The starting design is a 125-residue nanobody that sits against the helices of a PBS lyase HEAT-like repeat protein from Bacillales, mainly through CDR2 and CDR3.

Target sequence: MQLRRLAVVYLGDLRTPEAMELLYEVLRDASAAVRRTAGDTLSDIGDPAATGPMIAALSDSSKLVRWRAARFLYEVGTDDALEALRAAVDDPEFEVGLQARMAVERIESGEQAAGTVWQQMAGRERGGNK

Starting nanobody: QVQLVESGGGSVQAGGSLRLSCAASGTTLRTYNVGWFRQAPGKEREGVAALSADRVVTYYADSVKGRFTVSLDNAKNTVYLQMNSLKPEDTALYYCAAWDIFSRISLGLDDYSYWGQGTQVTVSA

Computed backbone of the complex, before any changes:
Amino acid sequence: MQLRRLAVVYLGDLRTPEAMELLYEVLRDASAAVRRTAGDTLSDIGDPAATGPMIAALSDSSKLVRWRAARFLYEVGTDDALEALRAAVDDPEFEVGLQARMAVERIESGEQAAGTVWQQMAGRERGGNK
Amino acid sequence: QVQLVESGGGSVQAGGSLRLSCAASGTTLRTYNVGWFRQAPGKEREGVAALSADRVVTYYADSVKGRFTVSLDNAKNTVYLQMNSLKPEDTALYYCAAWDIFSRISLGLDDYSYWGQGTQVTVSA
């Protein structure tokens, strides 16, 4: 498990097409911790090519993976995510439902995600909490 | 030294109303998601109502939809929860919270989330 999580971080640094394809496969890893790391890595990259895998991740058994998928789709999602996101608005985890609702509203409005806010605040993040 | 201080809790009979307030100091709430969570004895804390940081979305737990309304007064830096048609099931310690729109929860930690101390709401039959 720990070695696979480190590998995920490394793949995110490479960002080659092959590394990206492996990251998509890792979103189906048996370990929720590994899937979370993959989701976080794909979200940091922000490449819309991950949309399909992240739509699938909206159904993950882990609330943290589902939250990250909804957050990714809030930032880069398009109309093809709406059906899955609308279902996710009813997620039993409050924060997942909130994030999914925000994603639906951004996509339906046609407005750009709060990427400017993210960019302004991203300098305050230091690889997680502290 | 961000502080969130709740007030307005108390005892009320079923069908009654209460308005909770949460005054923030040490930061402006303008750029945070803001909202309310509650915890009944022996239960896990659950989300009740939230207003997204961009103020476009209000979001409510199914159990309170149509009865509770969350709002923010930017000039007073204060979040409110208007609670109508209260039921005994609403009895809980109510917390306000403010959290970053870009919070990373992958490690179970949140650099920019803030919580109040809670205010008790008790609804008797």
């Amino acid at each position: 498990m720990q070695l696979r999580r480190l590998a995920v971080v490394y793949l995110g640094d490479l960002r080659t097409p092959e590394a990206m394809e492996l990251l998509y496969e890792v979103l189906r890893d048996a370990s929720a911790a590994v899937r979370r790391t993959a989701g976080d890595t794909l979200s940091d990259i922000g490449d819309p090519a991950a949309t399909g895998p992240m739509i699938a991740a909206l159904s993950d058994s882990s609330k943290l993976v589902r939250w990250r998928a909804a957050r990714f789709l809030y930032e880069v999602g398009t109309d093809d995510a709406l059906e899955a996101l609308r279902a996710a608005v009813d997620d039993p985890e409050f924060e997942v439902g909130l994030q999914a609702r925000m994603a639906v509203e951004r996509i339906e409005s046609g407005e750009q995600a709060a990427g400017t806010v993210w960019q302004q605040m991203a300098g305050r993040e230091r690889g997680g909490n502290k | 030294q961000v502080q969130l201080v709740e007030s307005g809790g108390g005892s009320v009979q079923a069908g009654g109303s209460l308005r909770l307030s949460c005054a923030a100091s040490g930061t402006t709430l303008r750029t945070y998601n803001v909202g309310w969570f509650r915890q009944a004895p022996g239960k896990e804390r659950e989300g009740v109502a939230a207003l997204s940081a961009d103020r476009v979305v209000t979001y409510y737990a199914d159990s309170v939809k149509g009865r509770f309304t969350v709002s923010l007064d930017n000039a007073k830096n204060t979040v409110y929860l208007q609670m109508n048609s209260l039921k005994p099931e609403d009895t809980a310690l109510y917390y306000c919270a403010a959290w970053d729109i870009f919070s990373r929860i992958s490690l179970g930690l949140d650099d920019y989330s803030y919580w109040g101390q809670g205010t008790q709401v008790t609804v008797s039959a």

Numbering runs sequentially along each chain and follows no antibody scheme. The binder's F37, A50, S52, V57 and Y59 cover a largely hydrophobic patch around target F94, L98 and M102, while CDR3 reaches target D44, W67 and R71. All structures and rankings here are computed predictions, untested by experiment. Each mutant is compared with its parent, the best design so far.

What does V57D do in CDR2, where the valine rests against target R101, M102 and E105?

It ranks far worse, and the binder can no longer be placed reliably. Aspartate probably suits neither the nonpolar methionine nor the negative glutamate.

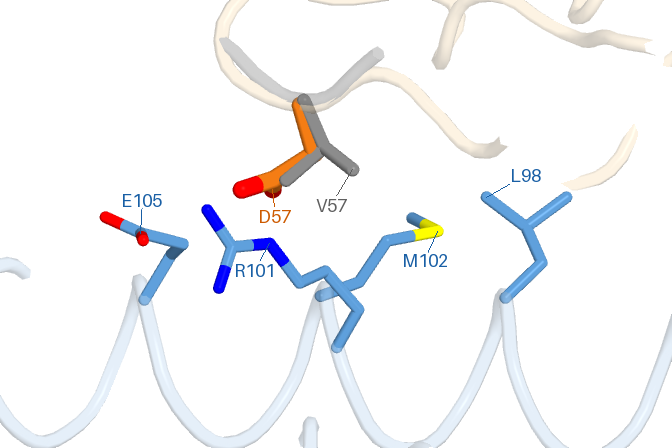
V57D overlaid on the parent's pose, with the old side chain gray, the new one orange, and target L98, R101, M102 and E105 blue. The close-ups each come from a single predicted structure, whose polar contacts are dashed; the text counts only contacts that most of the models share.

How does Y112D fare, given that this CDR3 tyrosine has no lasting contact with the target?

The mutant ranks far worse and has no dependable pose. Contacts do not explain this, though the tyrosine may support the loop's own shape.

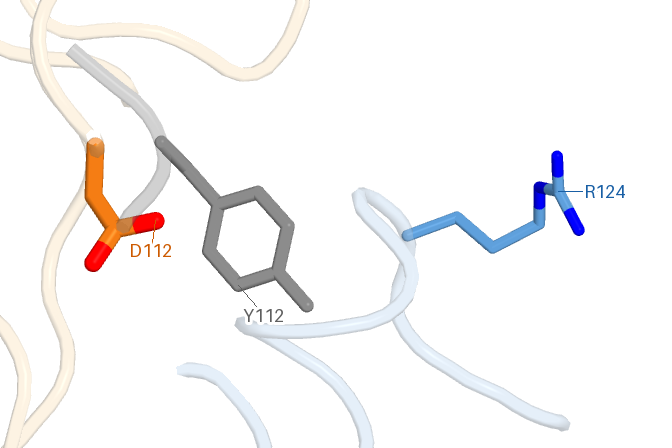
Y112D, shown with target R124.

What follows when F102G removes the CDR3 ring that lies against target M121?

The design ranks better and becomes the parent. The binder shifts, with G102 just grazing target W67 and R71. Losing bulk or gaining backbone freedom may let the loop settle more favorably.

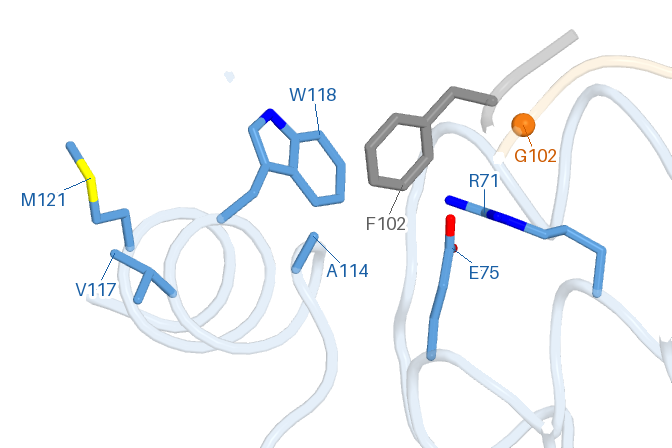
F102G among target R71, E75, A114, V117, W118 and M121.

In this parent, the backbone of binder I105 hydrogen-bonds to target E95. What is the effect of I105V?

It ranks worse. The hydrogen bond is lost, and valine only brushes target W67. Since valine has the same backbone groups, the shorter side chain presumably changes how the loop sits.

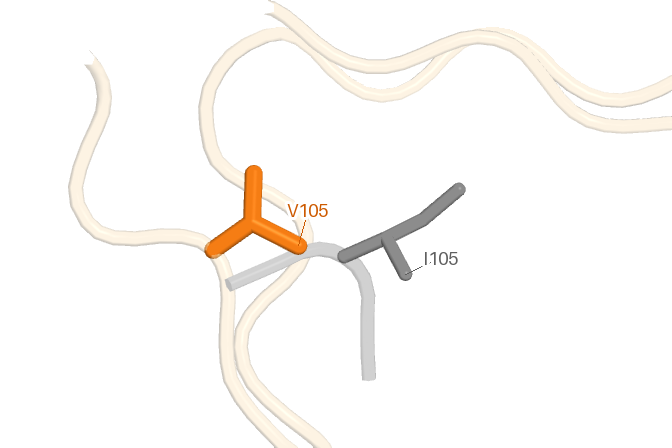
I105V, with the parent overlaid on the mutant's pose.

What about I105G+S106F, where both old residues hydrogen-bond to target E95 through their backbones, and the serine through its hydroxyl too?

This pair ranks far worse, leaving the binder's position uncertain. Glycine may loosen the loop and phenylalanine cannot replace the hydroxyl, but their effects cannot be separated.

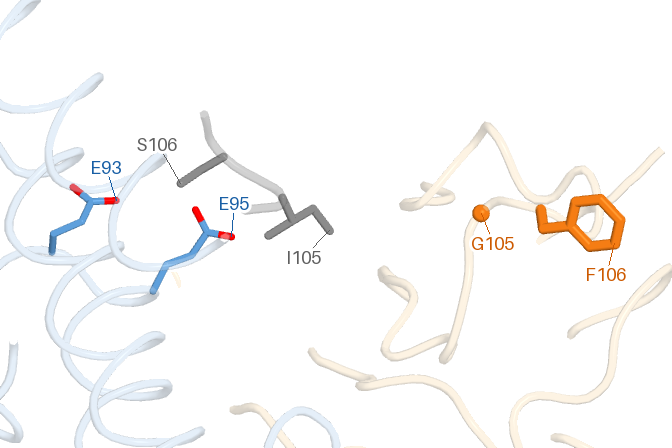
I105G+S106F on the parent's pose, with target E93 and E95.

Binder S52 touches target M102, and binder L107 lies against target K63, L64 and W67. Where does S52T+L107I land?

It ranks about level with the parent, which is kept. T52 still touches target M102, while I107 meets target E95 instead. Position 52 seems to have room for an extra methyl group.

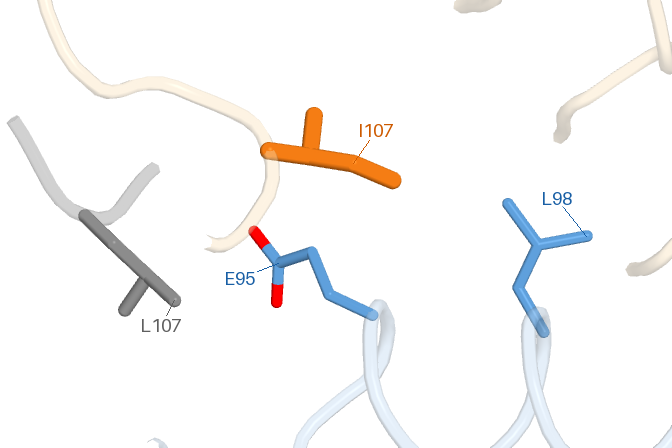
L107I with target E95 and L98, the parent overlaid on the mutant's pose.

How does S52F do at that same contact with target M102?

Phenylalanine ranks far worse, and no convincing pose emerges. Aromatic rings often pair well with methionine, so the likely problem is space: serine and threonine fit where a ring may not.

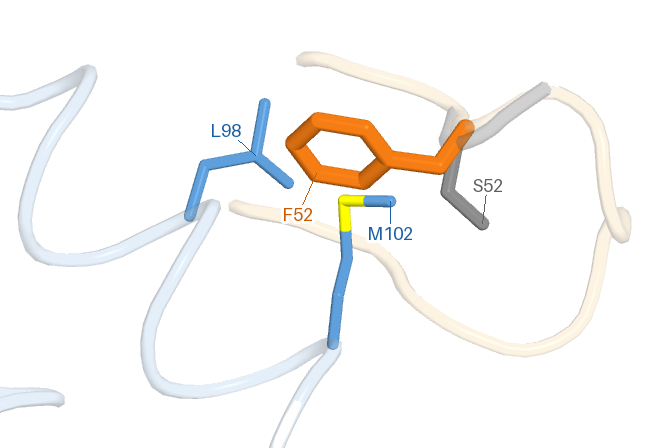
S52F on the parent's pose, beside target L98 and M102.

Binder I101 touches target Y74 and M102 and makes a backbone hydrogen bond to target R71. What comes of I101P+L107I, which also replaces the leucine lying on target K63, L64 and W67?

The pair ranks better, and both mutations are carried forward. In a shifted pose, P101 keeps the bond to target R71 and I107 contacts target E95. Binder W99 now meets target L98. Binder R104 gains a salt bridge to target E75 and trades a close approach of like charges with target R68 for a backbone hydrogen bond. Proline may stiffen CDR3 in a useful shape, although neither mutation is tested alone here.

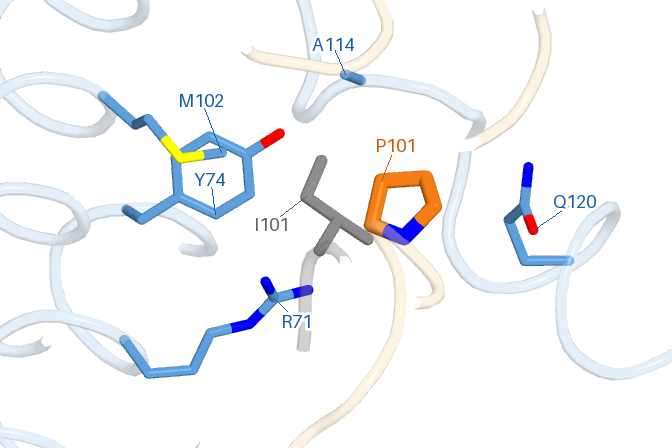
I101P with target R71, Y74, M102, A114 and Q120.

What happens with D100Q+P101E, when the aspartate forms a salt bridge with target R124 and the proline backbone bonds to target R71?

The result ranks far worse, with no trustworthy placement. Glutamine gives up the charge and glutamate gives up the rigid ring, so either could be responsible.

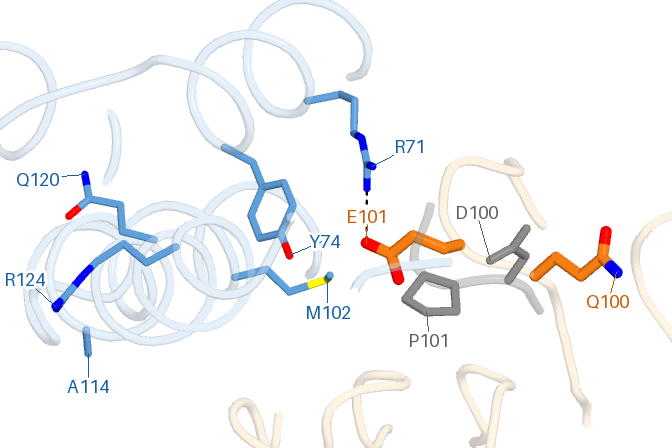
D100Q+P101E with target R71, Y74, M102, A114, Q120 and R124.

Binder S103 also hydrogen-bonds to target R71 through its backbone. How does S103F compare?

It ranks far worse and yields no settled pose. A backbone contact can still restrict the side chain, and a large ring may crowd this part of the loop.

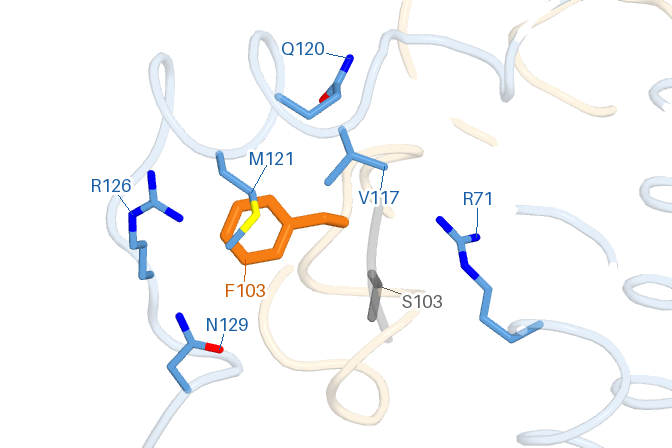
S103F on the parent's pose, with target R71, V117, Q120, M121, R126 and N129.

What does P101A change, at the proline whose backbone bonds to target R71?

Alanine ranks far worse, and the pose becomes uncertain. It could accept the same hydrogen bond, which suggests that proline contributes shape. The earlier isoleucine also supported a pose, perhaps through packing that alanine cannot supply.

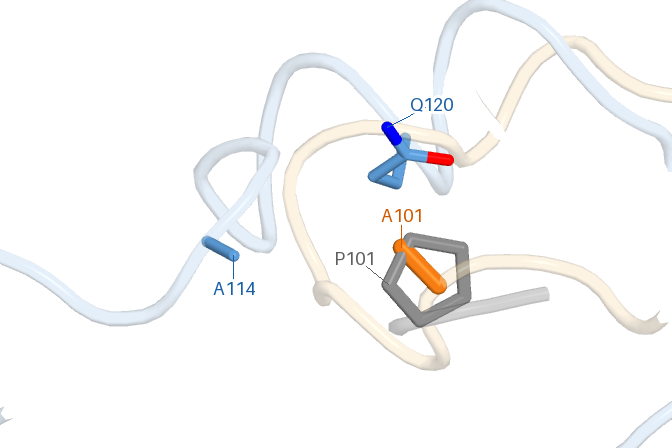
P101A on the parent's pose, near target A114 and Q120.

Binder I107 leans on target E95. How does the design respond to I107H?

Its rank is essentially unchanged, so isoleucine stays. Histidine makes no persistent contact, and the binder shifts. Its R104 leaves target D44, R68 and E75 to lie against L64 and W67 and form a salt bridge with E95. These new contacts may offset the lost ones.

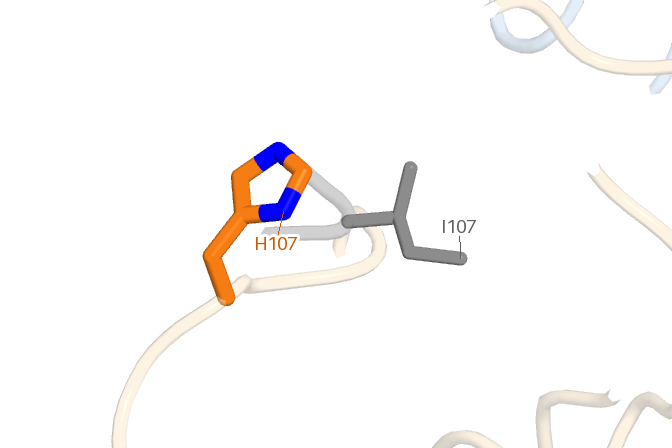
I107H, with the parent overlaid on the mutant's pose.

The parent's R104 pairs with target D44 and E75 and has a backbone hydrogen bond to R68, while its Y112 has no steady partner. What does R104Y+Y112E bring?

This mutant ranks worse. The pose moves, putting Y104 against target L64, W67 and E95, while E112 makes no regular contact. Binder I105 takes over from I107 at target E95, and binder S106 leaves target W67. The lost salt bridges are a plausible cost, but Y112D shows that position 112 can matter on its own.

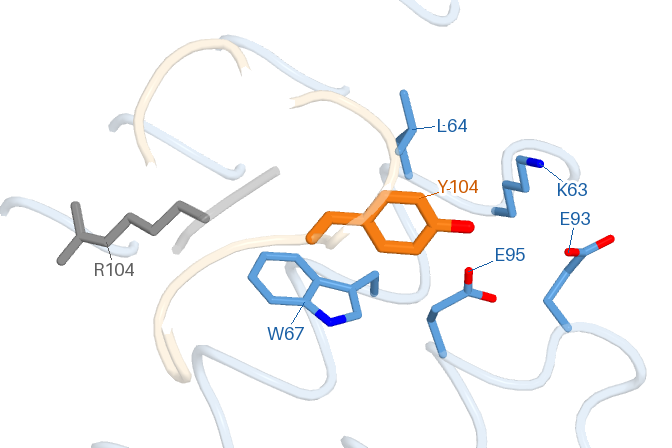
R104Y with target K63, L64, W67, E93 and E95, the parent overlaid on the mutant's pose.

In CDR1, T31 skims target R124 and N33 skims target M102. How does T31D+N33S turn out?

It ranks far worse, without a reliable pose. Such light contacts do not account for the drop; one or both residues may help organize the binder's loops.

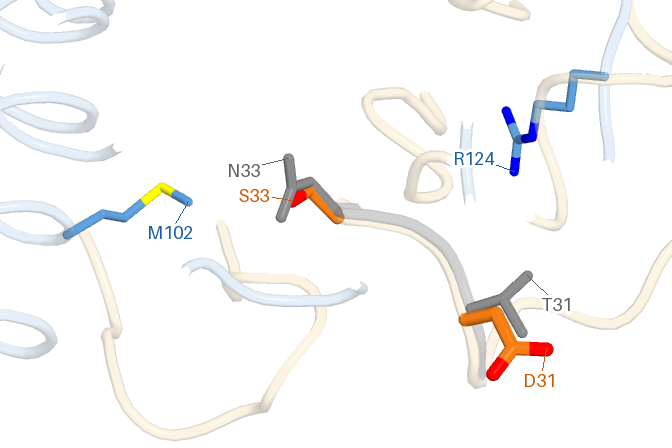
T31D+N33S on the parent's pose, with target M102 and R124.

What does S103Y do to the serine whose backbone bonds to target R71?

Tyrosine ranks far worse and leaves the complex poorly defined. It has a hydroxyl, like serine, yet fares like phenylalanine, pointing to bulk as the likely problem.

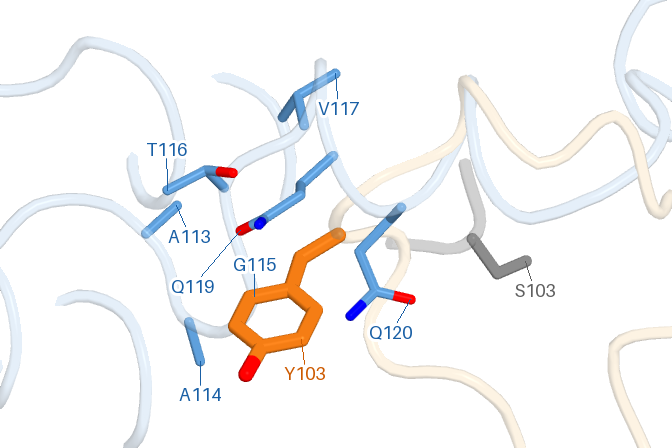
S103Y on the parent's pose, with target A113 through V117, Q119 and Q120.

Binder S106 sits against target W67. What is the result of S106I?

The mutant ranks better and is kept. Isoleucine retains target W67 and adds L64 and E95. Its branched hydrocarbon probably covers the leucine, the indole ring and the glutamate's carbon stem more fully than serine can.

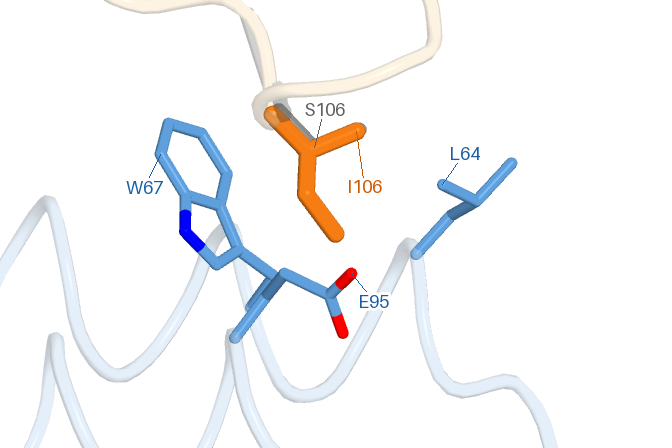
S106I with target L64, W67 and E95.

The best design overall carries I101P+F102G+S106I+L107I. It ranks far better than the start, and its interface is predicted with confidence.

Final sequence: QVQLVESGGGSVQAGGSLRLSCAASGTTLRTYNVGWFRQAPGKEREGVAALSADRVVTYYADSVKGRFTVSLDNAKNTVYLQMNSLKPEDTALYYCAAWDPGSRIIIGLDDYSYWGQGTQVTVSA

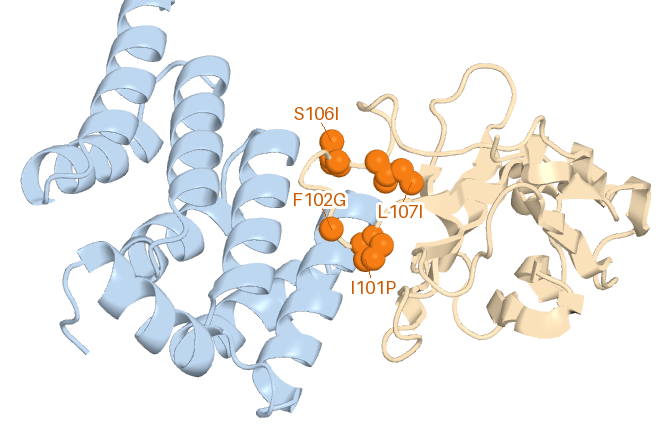
The final complex, with the target pale blue, the binder pale orange and the mutated side chains as orange spheres.

Against this target, the predictions favor nonpolar and aromatic cover for the patch around F94, L98 and M102, supplied by binder F37, A50, V57, Y59 and W99. Binder Y59 also hydrogen-bonds to the backbone of target V89.

In CDR3, they favor a compact stretch of P101, G102 and S103, which presents backbone to target R71. Arginine at binder position 104 bridges target D44 and E75, and isoleucine at 106 covers target L64 and W67. Binder position 105 prefers isoleucine to valine, while 107 is more tolerant.

The changes to avoid in the binder, by these predictions, are aspartate at 57 or 112, aromatic rings at 52 or 103, and alanine at 101. Its D100, T31 and N33 are also safest left alone, though that evidence comes only from paired mutations.